# Reading an antibody interface on a bacterial metal transport protein

The surface covered by this antibody Fv combines two helices with the loops beside them, offering acidic side chains, leucines and exposed backbone. It belongs to a bacterial heavy metal transport/detoxification protein.

Target sequence: MKFKVKNVNCINCVNLIKNSLQDEYGPIDIDLENKILNVNLQEEQLENFKNEIQDLGFEIVERI

Starting antibody: VH: EVQLVESGGGLVKPGGSLKLSCAASGFTFEDYAMSWVRQTPEKRLEWVATIIPYNGAEYYPDSVKGRFTISRDNAKNSLYLQMSSLRSEDTAMYYCARPPPNPRLLHLMDYWGQGTSVTVSS VL: EIVLTQSPALMAASPGEKVTITCSVSLSISTKRLFWYQQKSETSPKPWIYGASNLISGVPVRFSGSGSGTSYSLTISSMEAEDAATYYCQQYSGVLITFGGGTKLEIK

All structures and binding effects here come from computation, not from measurement. Numbering runs sequentially along each chain, without an antibody numbering scheme. Heavy-chain and light-chain residues belong to the binder, and each round modifies the baseline, the best design so far.

## 1. Heavy-chain N55R

Problem: What does heavy-chain N55R do to affinity for the target?

Solution: It sharply reduces predicted affinity. In CDR-H2, Asn55 rests against target Asn7 and hydrogen-bonds to its backbone. With arginine, the model cannot place the antibody reliably. A long, charged side chain probably fits poorly where a compact amide sat.

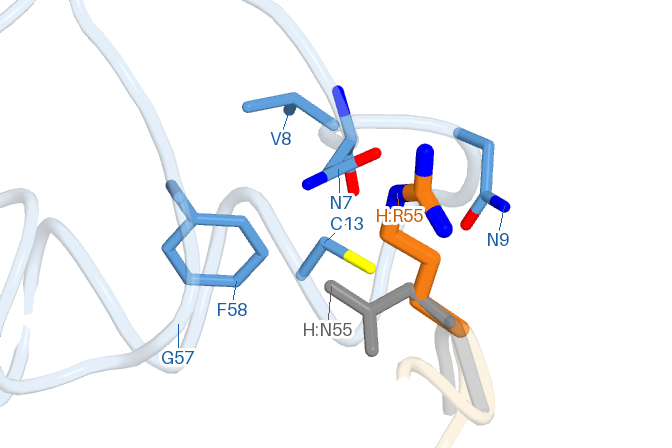
Heavy-chain N55R, overlaid on the earlier pose near target Asn7, Gly57 and Phe58, with the old side chain gray, the new one orange and target residues blue. Dashes in these pictures mark polar contacts in a single prediction; the text goes by what most predictions agree on, which may be fewer bonds.

## 2. Heavy-chain Y54H

Problem: Which way does heavy-chain Y54H shift affinity?

Solution: Downward, with a large predicted drop. Tyr54 of CDR-H2 lies across target Cys10, Asn12 and Cys13, while the histidine variant has no dependable binding arrangement. Its smaller, more polar ring may cover this patch too poorly.

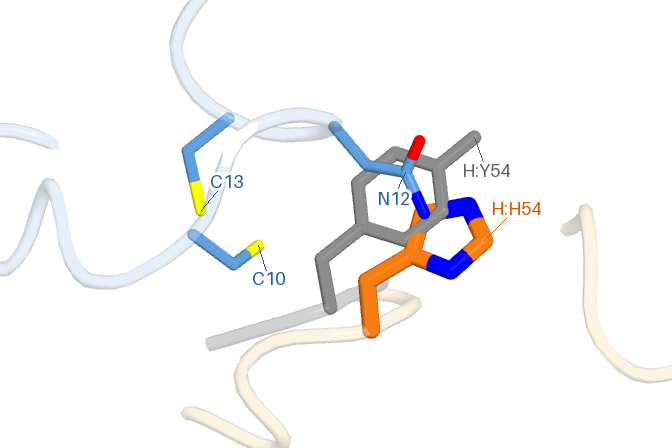
Heavy-chain Y54H beside target Cys10, Asn12 and Cys13.

## 3. Heavy-chain N55D

Problem: Is the interaction likely to be reinforced by heavy-chain N55D?

Solution: No, it is predicted to be badly undermined, and the complex becomes uncertain. Aspartate matches asparagine in size but adds charge and cannot donate a side-chain hydrogen bond. Together with round 1, this suggests that the backbone of target Asn7 suits a small, neutral donor.

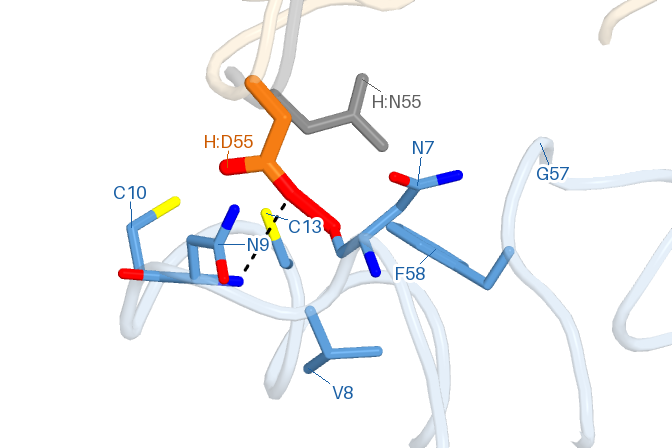
Heavy-chain N55D near target Asn7, Gly57 and Phe58.

## 4. Light-chain K32Y

Problem: How does light-chain K32Y affect affinity?

Solution: It lowers predicted affinity. Lys32 in CDR-L1 forms a salt bridge with Glu52 on a target helix, whereas tyrosine finds no lasting partner. Losing the charge pair is the likely cost.

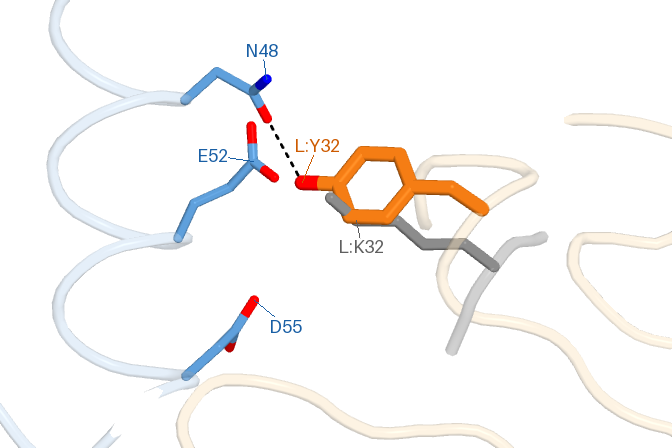
Light-chain K32Y near target Asn48, Glu52 and Asp55.

## 5. Heavy-chain Y54I + light-chain G94K

Problem: In which direction does heavy-chain Y54I + light-chain G94K move affinity?

Solution: Steeply downward, the model predicts. Previously, heavy-chain Tyr54 covered the target's cysteine patch, and light-chain Gly94 in CDR-L3 made a backbone hydrogen bond to target Asp55. Now no convincing complex emerges. Round 2 casts suspicion on losing the tyrosine, but this pair cannot separate the two changes.

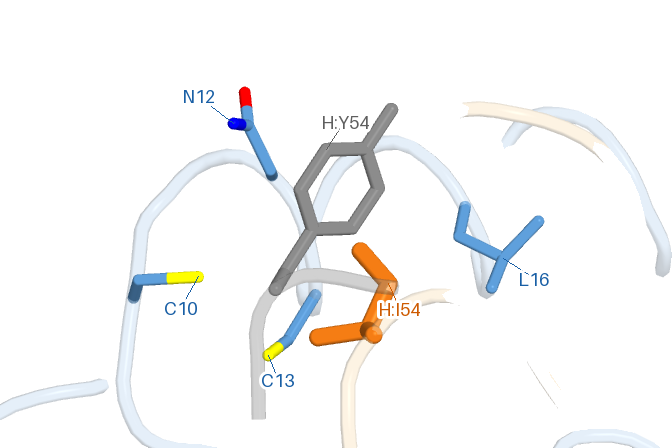
Heavy-chain Y54I beside target Cys10, Asn12, Cys13 and Leu16.

## 6. Heavy-chain A57Q

Problem: Should we expect heavy-chain A57Q to strengthen the interaction?

Solution: Yes, it is likely strengthened. Ala57 in CDR-H2 only grazes target Gly57, while glutamine reaches over to target Asn7. Light-chain Lys32 also settles against target Glu52. The longer polar side chain plausibly adds coverage that alanine cannot provide. A57Q joins the baseline.

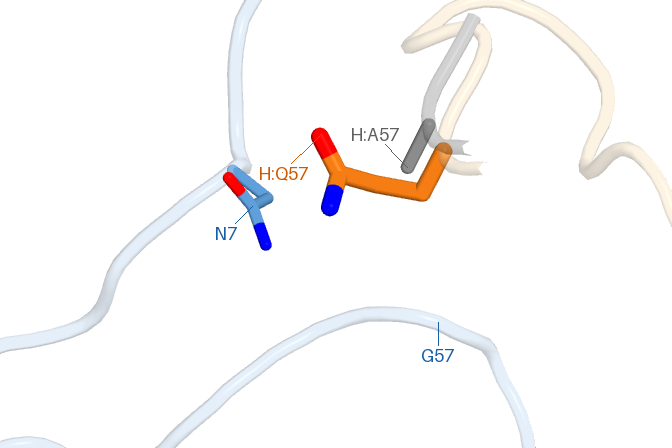
Heavy-chain A57Q near target Asn7 and Gly57.

## 7. Heavy-chain I52W + R104K

Problem: What happens to affinity with heavy-chain I52W + R104K?

Solution: Predicted affinity falls a long way. In CDR-H2, Trp52 keeps isoleucine's contacts with target Leu56 and Gly57 and adds Leu16. In CDR-H3, Lys104 loses arginine's contact with target Ser20 and its salt bridge to Asp23.

Neighboring CDR-H3 contacts shift, and heavy-chain Asn55 loses a hydrogen bond to the target's Gly57 backbone. Crowding by tryptophan, lysine's shorter reach, or both could be responsible.

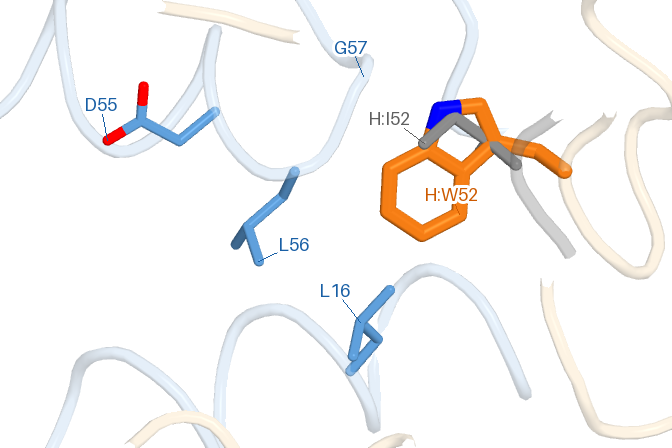
Heavy-chain I52W among target Leu16, Asp55, Leu56 and Gly57.

## 8. Heavy-chain I52M

Problem: Can you predict how heavy-chain I52M shifts affinity?

Solution: Upward; affinity likely rises. Methionine touches the same target residues as isoleucine, Leu56 and Gly57, so the contacts alone do not explain the gain. Its flexible, unbranched side chain may fit more comfortably. I52M is carried forward.

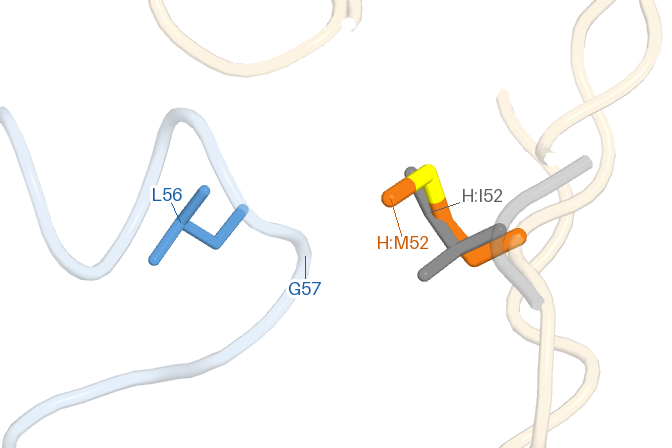
Heavy-chain I52M beside target Leu56 and Gly57.

## 9. Light-chain V95P

Problem: Is light-chain V95P likely to reinforce binding?

Solution: No, predicted binding stays about the same. Val95 in CDR-L3 skims target Gln54, Asp55 and Gly57, while proline sits against Gln54. Light-chain Lys32 gains a salt bridge to target Glu24, but heavy-chain Tyr59 loses its hydrogen bond to the target's Gly57 backbone. These effects may cancel, and the baseline keeps valine.

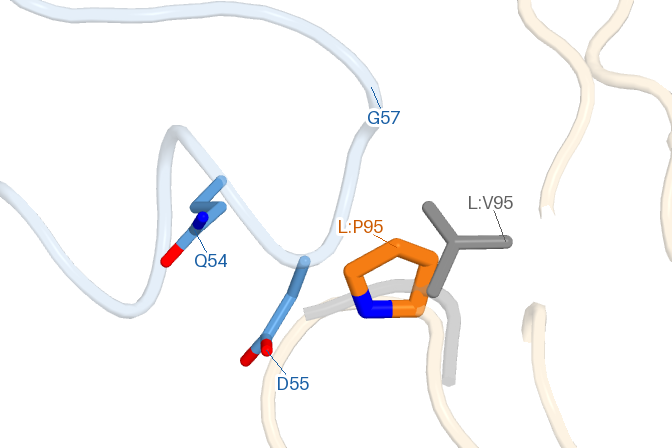
Light-chain V95P near target Gln54, Asp55 and Gly57.

## 10. Heavy-chain Q57A + light-chain K32R

Problem: What does heavy-chain Q57A + light-chain K32R do to affinity?

Solution: It reduces predicted affinity. Heavy-chain Ala57 gives up the contact with target Asn7. Light-chain Arg32 preserves lysine's packing and salt bridge with target Glu52, and light-chain Val95 gains contact with target Asp55. Given round 6, losing glutamine is the likelier cause, though arginine is not tested alone.

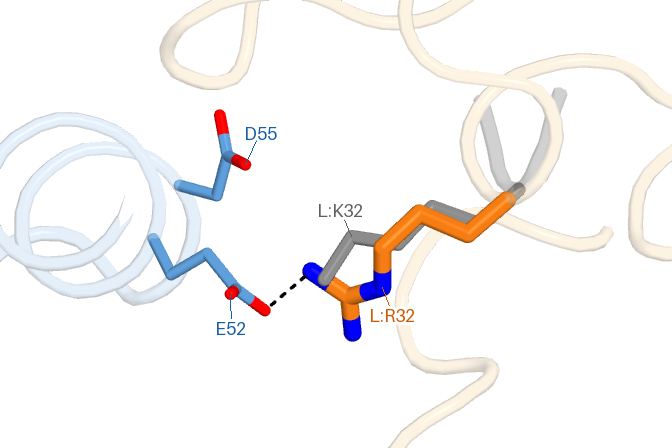
Light-chain K32R near target Glu52 and Asp55.

## 11. Heavy-chain P101T + L106I

Problem: Which way does affinity go with heavy-chain P101T + L106I?

Solution: Upward, according to the prediction. Both positions lie in CDR-H3. Neither Pro101 nor Thr101 holds onto the target, while Ile106 rests on target Asp55 and Leu56, where Leu106 touched Leu16.

Heavy-chain Tyr54 picks up target Leu16, and heavy-chain Pro103 moves from target Asn19 to Ser20. Heavy-chain Arg104 loses its salt bridge to target Asp23, so that bond appears dispensable. The loop seems to resettle, though this round cannot say which change helps. Both enter the baseline.

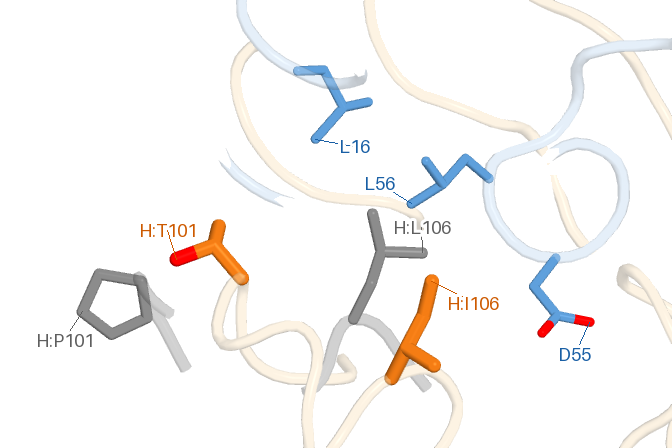
Heavy-chain P101T + L106I with target Leu16, Asp55 and Leu56.

## 12. Light-chain R33L

Problem: Is the interaction likely to benefit from light-chain R33L?

Solution: No, it is expected to suffer greatly. Arg33 in CDR-L1 forms a salt bridge with target Asp55, and with leucine the antibody has no trustworthy placement. A hydrophobic side chain cannot pair with the carboxylate, which suggests this charge pair helps anchor the complex.

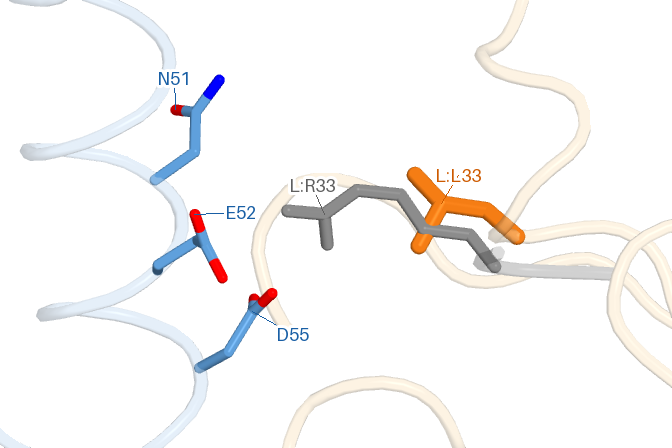
Light-chain R33L near target Asn51, Glu52 and Asp55.

## 13. Heavy-chain I106L

Problem: What effect does heavy-chain I106L have on affinity?

Solution: It leaves predicted affinity essentially alone. The restored leucine touches target Asp55 and Leu56 just as isoleucine does. This points to heavy-chain P101T as the source of round 11's gain, perhaps because removing proline lets the loop adjust. The baseline retains Ile106.

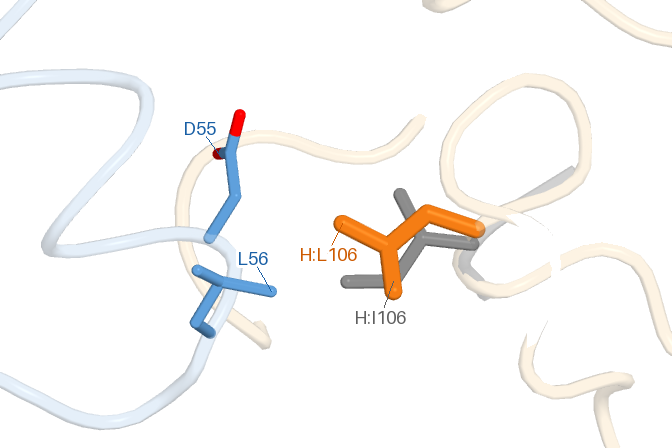
Heavy-chain I106L beside target Asp55 and Leu56.

## 14. Light-chain S30D

Problem: In which direction does light-chain S30D shift affinity?

Solution: Neither; affinity is likely about unchanged. Serine and aspartate both lack a persistent target contact at this CDR-L1 position, so the added charge is probably too distant to matter. Serine stays.

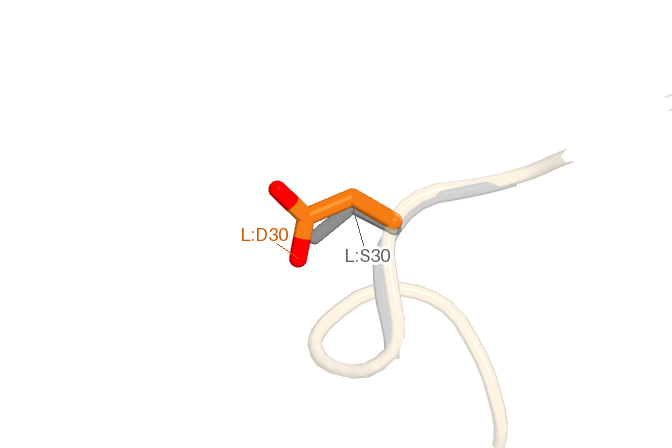
Light-chain S30D, with no target residue close enough to be drawn.

## 15. Light-chain G94K

Problem: Would light-chain G94K be expected to reinforce the interaction?

Solution: No, it is likely left much as it is. Lysine keeps glycine's backbone hydrogen bond to target Asp55 and adds contact with Gln54. Target Asp55 also gains contact with light-chain Val95 and loses it with heavy-chain Ile106.

A backbone bond can survive a side-chain swap, which may explain the tolerance. Although the baseline has changed since round 5, this implicates heavy-chain Y54I in that loss. Glycine stays.

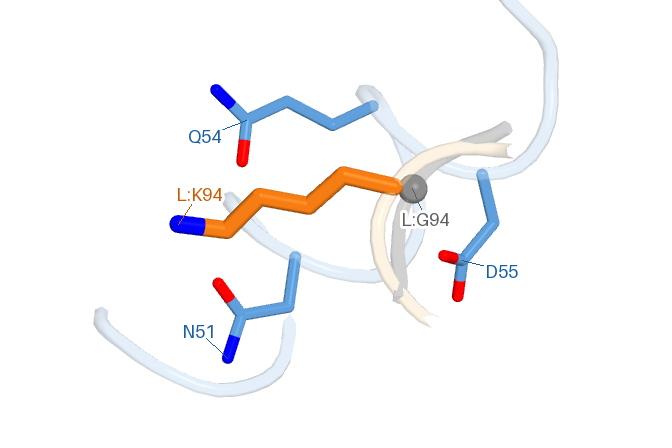
Light-chain G94K near target Asn51, Gln54 and Asp55.

## 16. Heavy-chain Y59V

Problem: What does heavy-chain Y59V mean for affinity?

Solution: A large predicted reduction. Tyr59 in CDR-H2 lies against target Gly57 and hydrogen-bonds to its backbone, while valine does neither. Heavy-chain Asn55 and Gln57 both lose their packing against target Asn7, with the glutamine shifting to target Gly57. Since round 9 loses the hydrogen bond at no net cost, the ring's packing and support of its neighbors probably matter too.

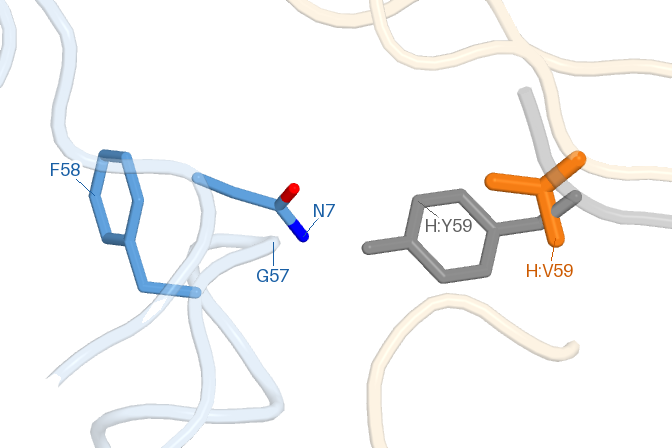
Heavy-chain Y59V near target Asn7, Gly57 and Phe58.

## The resulting design

The best design is the baseline from round 11, carrying heavy-chain I52M + A57Q + P101T + L106I and the original light chain. It is predicted to bind far better than the starting antibody, with a confidently modelled interface.

Final antibody: VH: EVQLVESGGGLVKPGGSLKLSCAASGFTFEDYAMSWVRQTPEKRLEWVATIMPYNGQEYYPDSVKGRFTISRDNAKNSLYLQMSSLRSEDTAMYYCARPPTNPRLIHLMDYWGQGTSVTVSS VL: EIVLTQSPALMAASPGEKVTITCSVSLSISTKRLFWYQQKSETSPKPWIYGASNLISGVPVRFSGSGSGTSYSLTISSMEAEDAATYYCQQYSGVLITFGGGTKLEIK

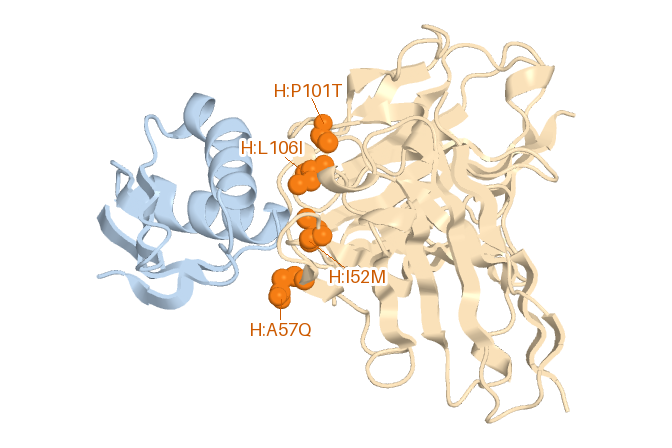
The whole final complex, with the target pale blue, the binder pale orange and side chains that differ from the start as orange spheres.

## What this target wants from a binder

The predictions favor positive charge facing the target's acidic helix, with light-chain Arg33 at Asp55 and light-chain Lys32 at Glu52. Target Asp55 is a hub, also meeting light-chain Tyr92, the backbone of light-chain residue 94, and heavy-chain Ile106 and His107.

Along the target's loops, they favor neutral amides at heavy-chain 55 and 57 beside target Asn7. Tyrosine is preferred at heavy-chain 54, which ends up over target Asn12 and Leu16, and at heavy-chain 59, over target Gly57.

Near target Leu56, the modelled preference is for flexible methionine at heavy-chain 52 and either leucine or isoleucine at heavy-chain 106. Threonine at heavy-chain 101 appears to help indirectly, while light-chain 30, 94 and 95 tolerate the substitutions tried.

The predictions argue against charge at heavy-chain 55, smaller replacements for either CDR-H2 tyrosine, and uncharged residues at light-chain 32 or 33. Heavy-chain I52W + R104K is also disfavored, though neither change is tested alone.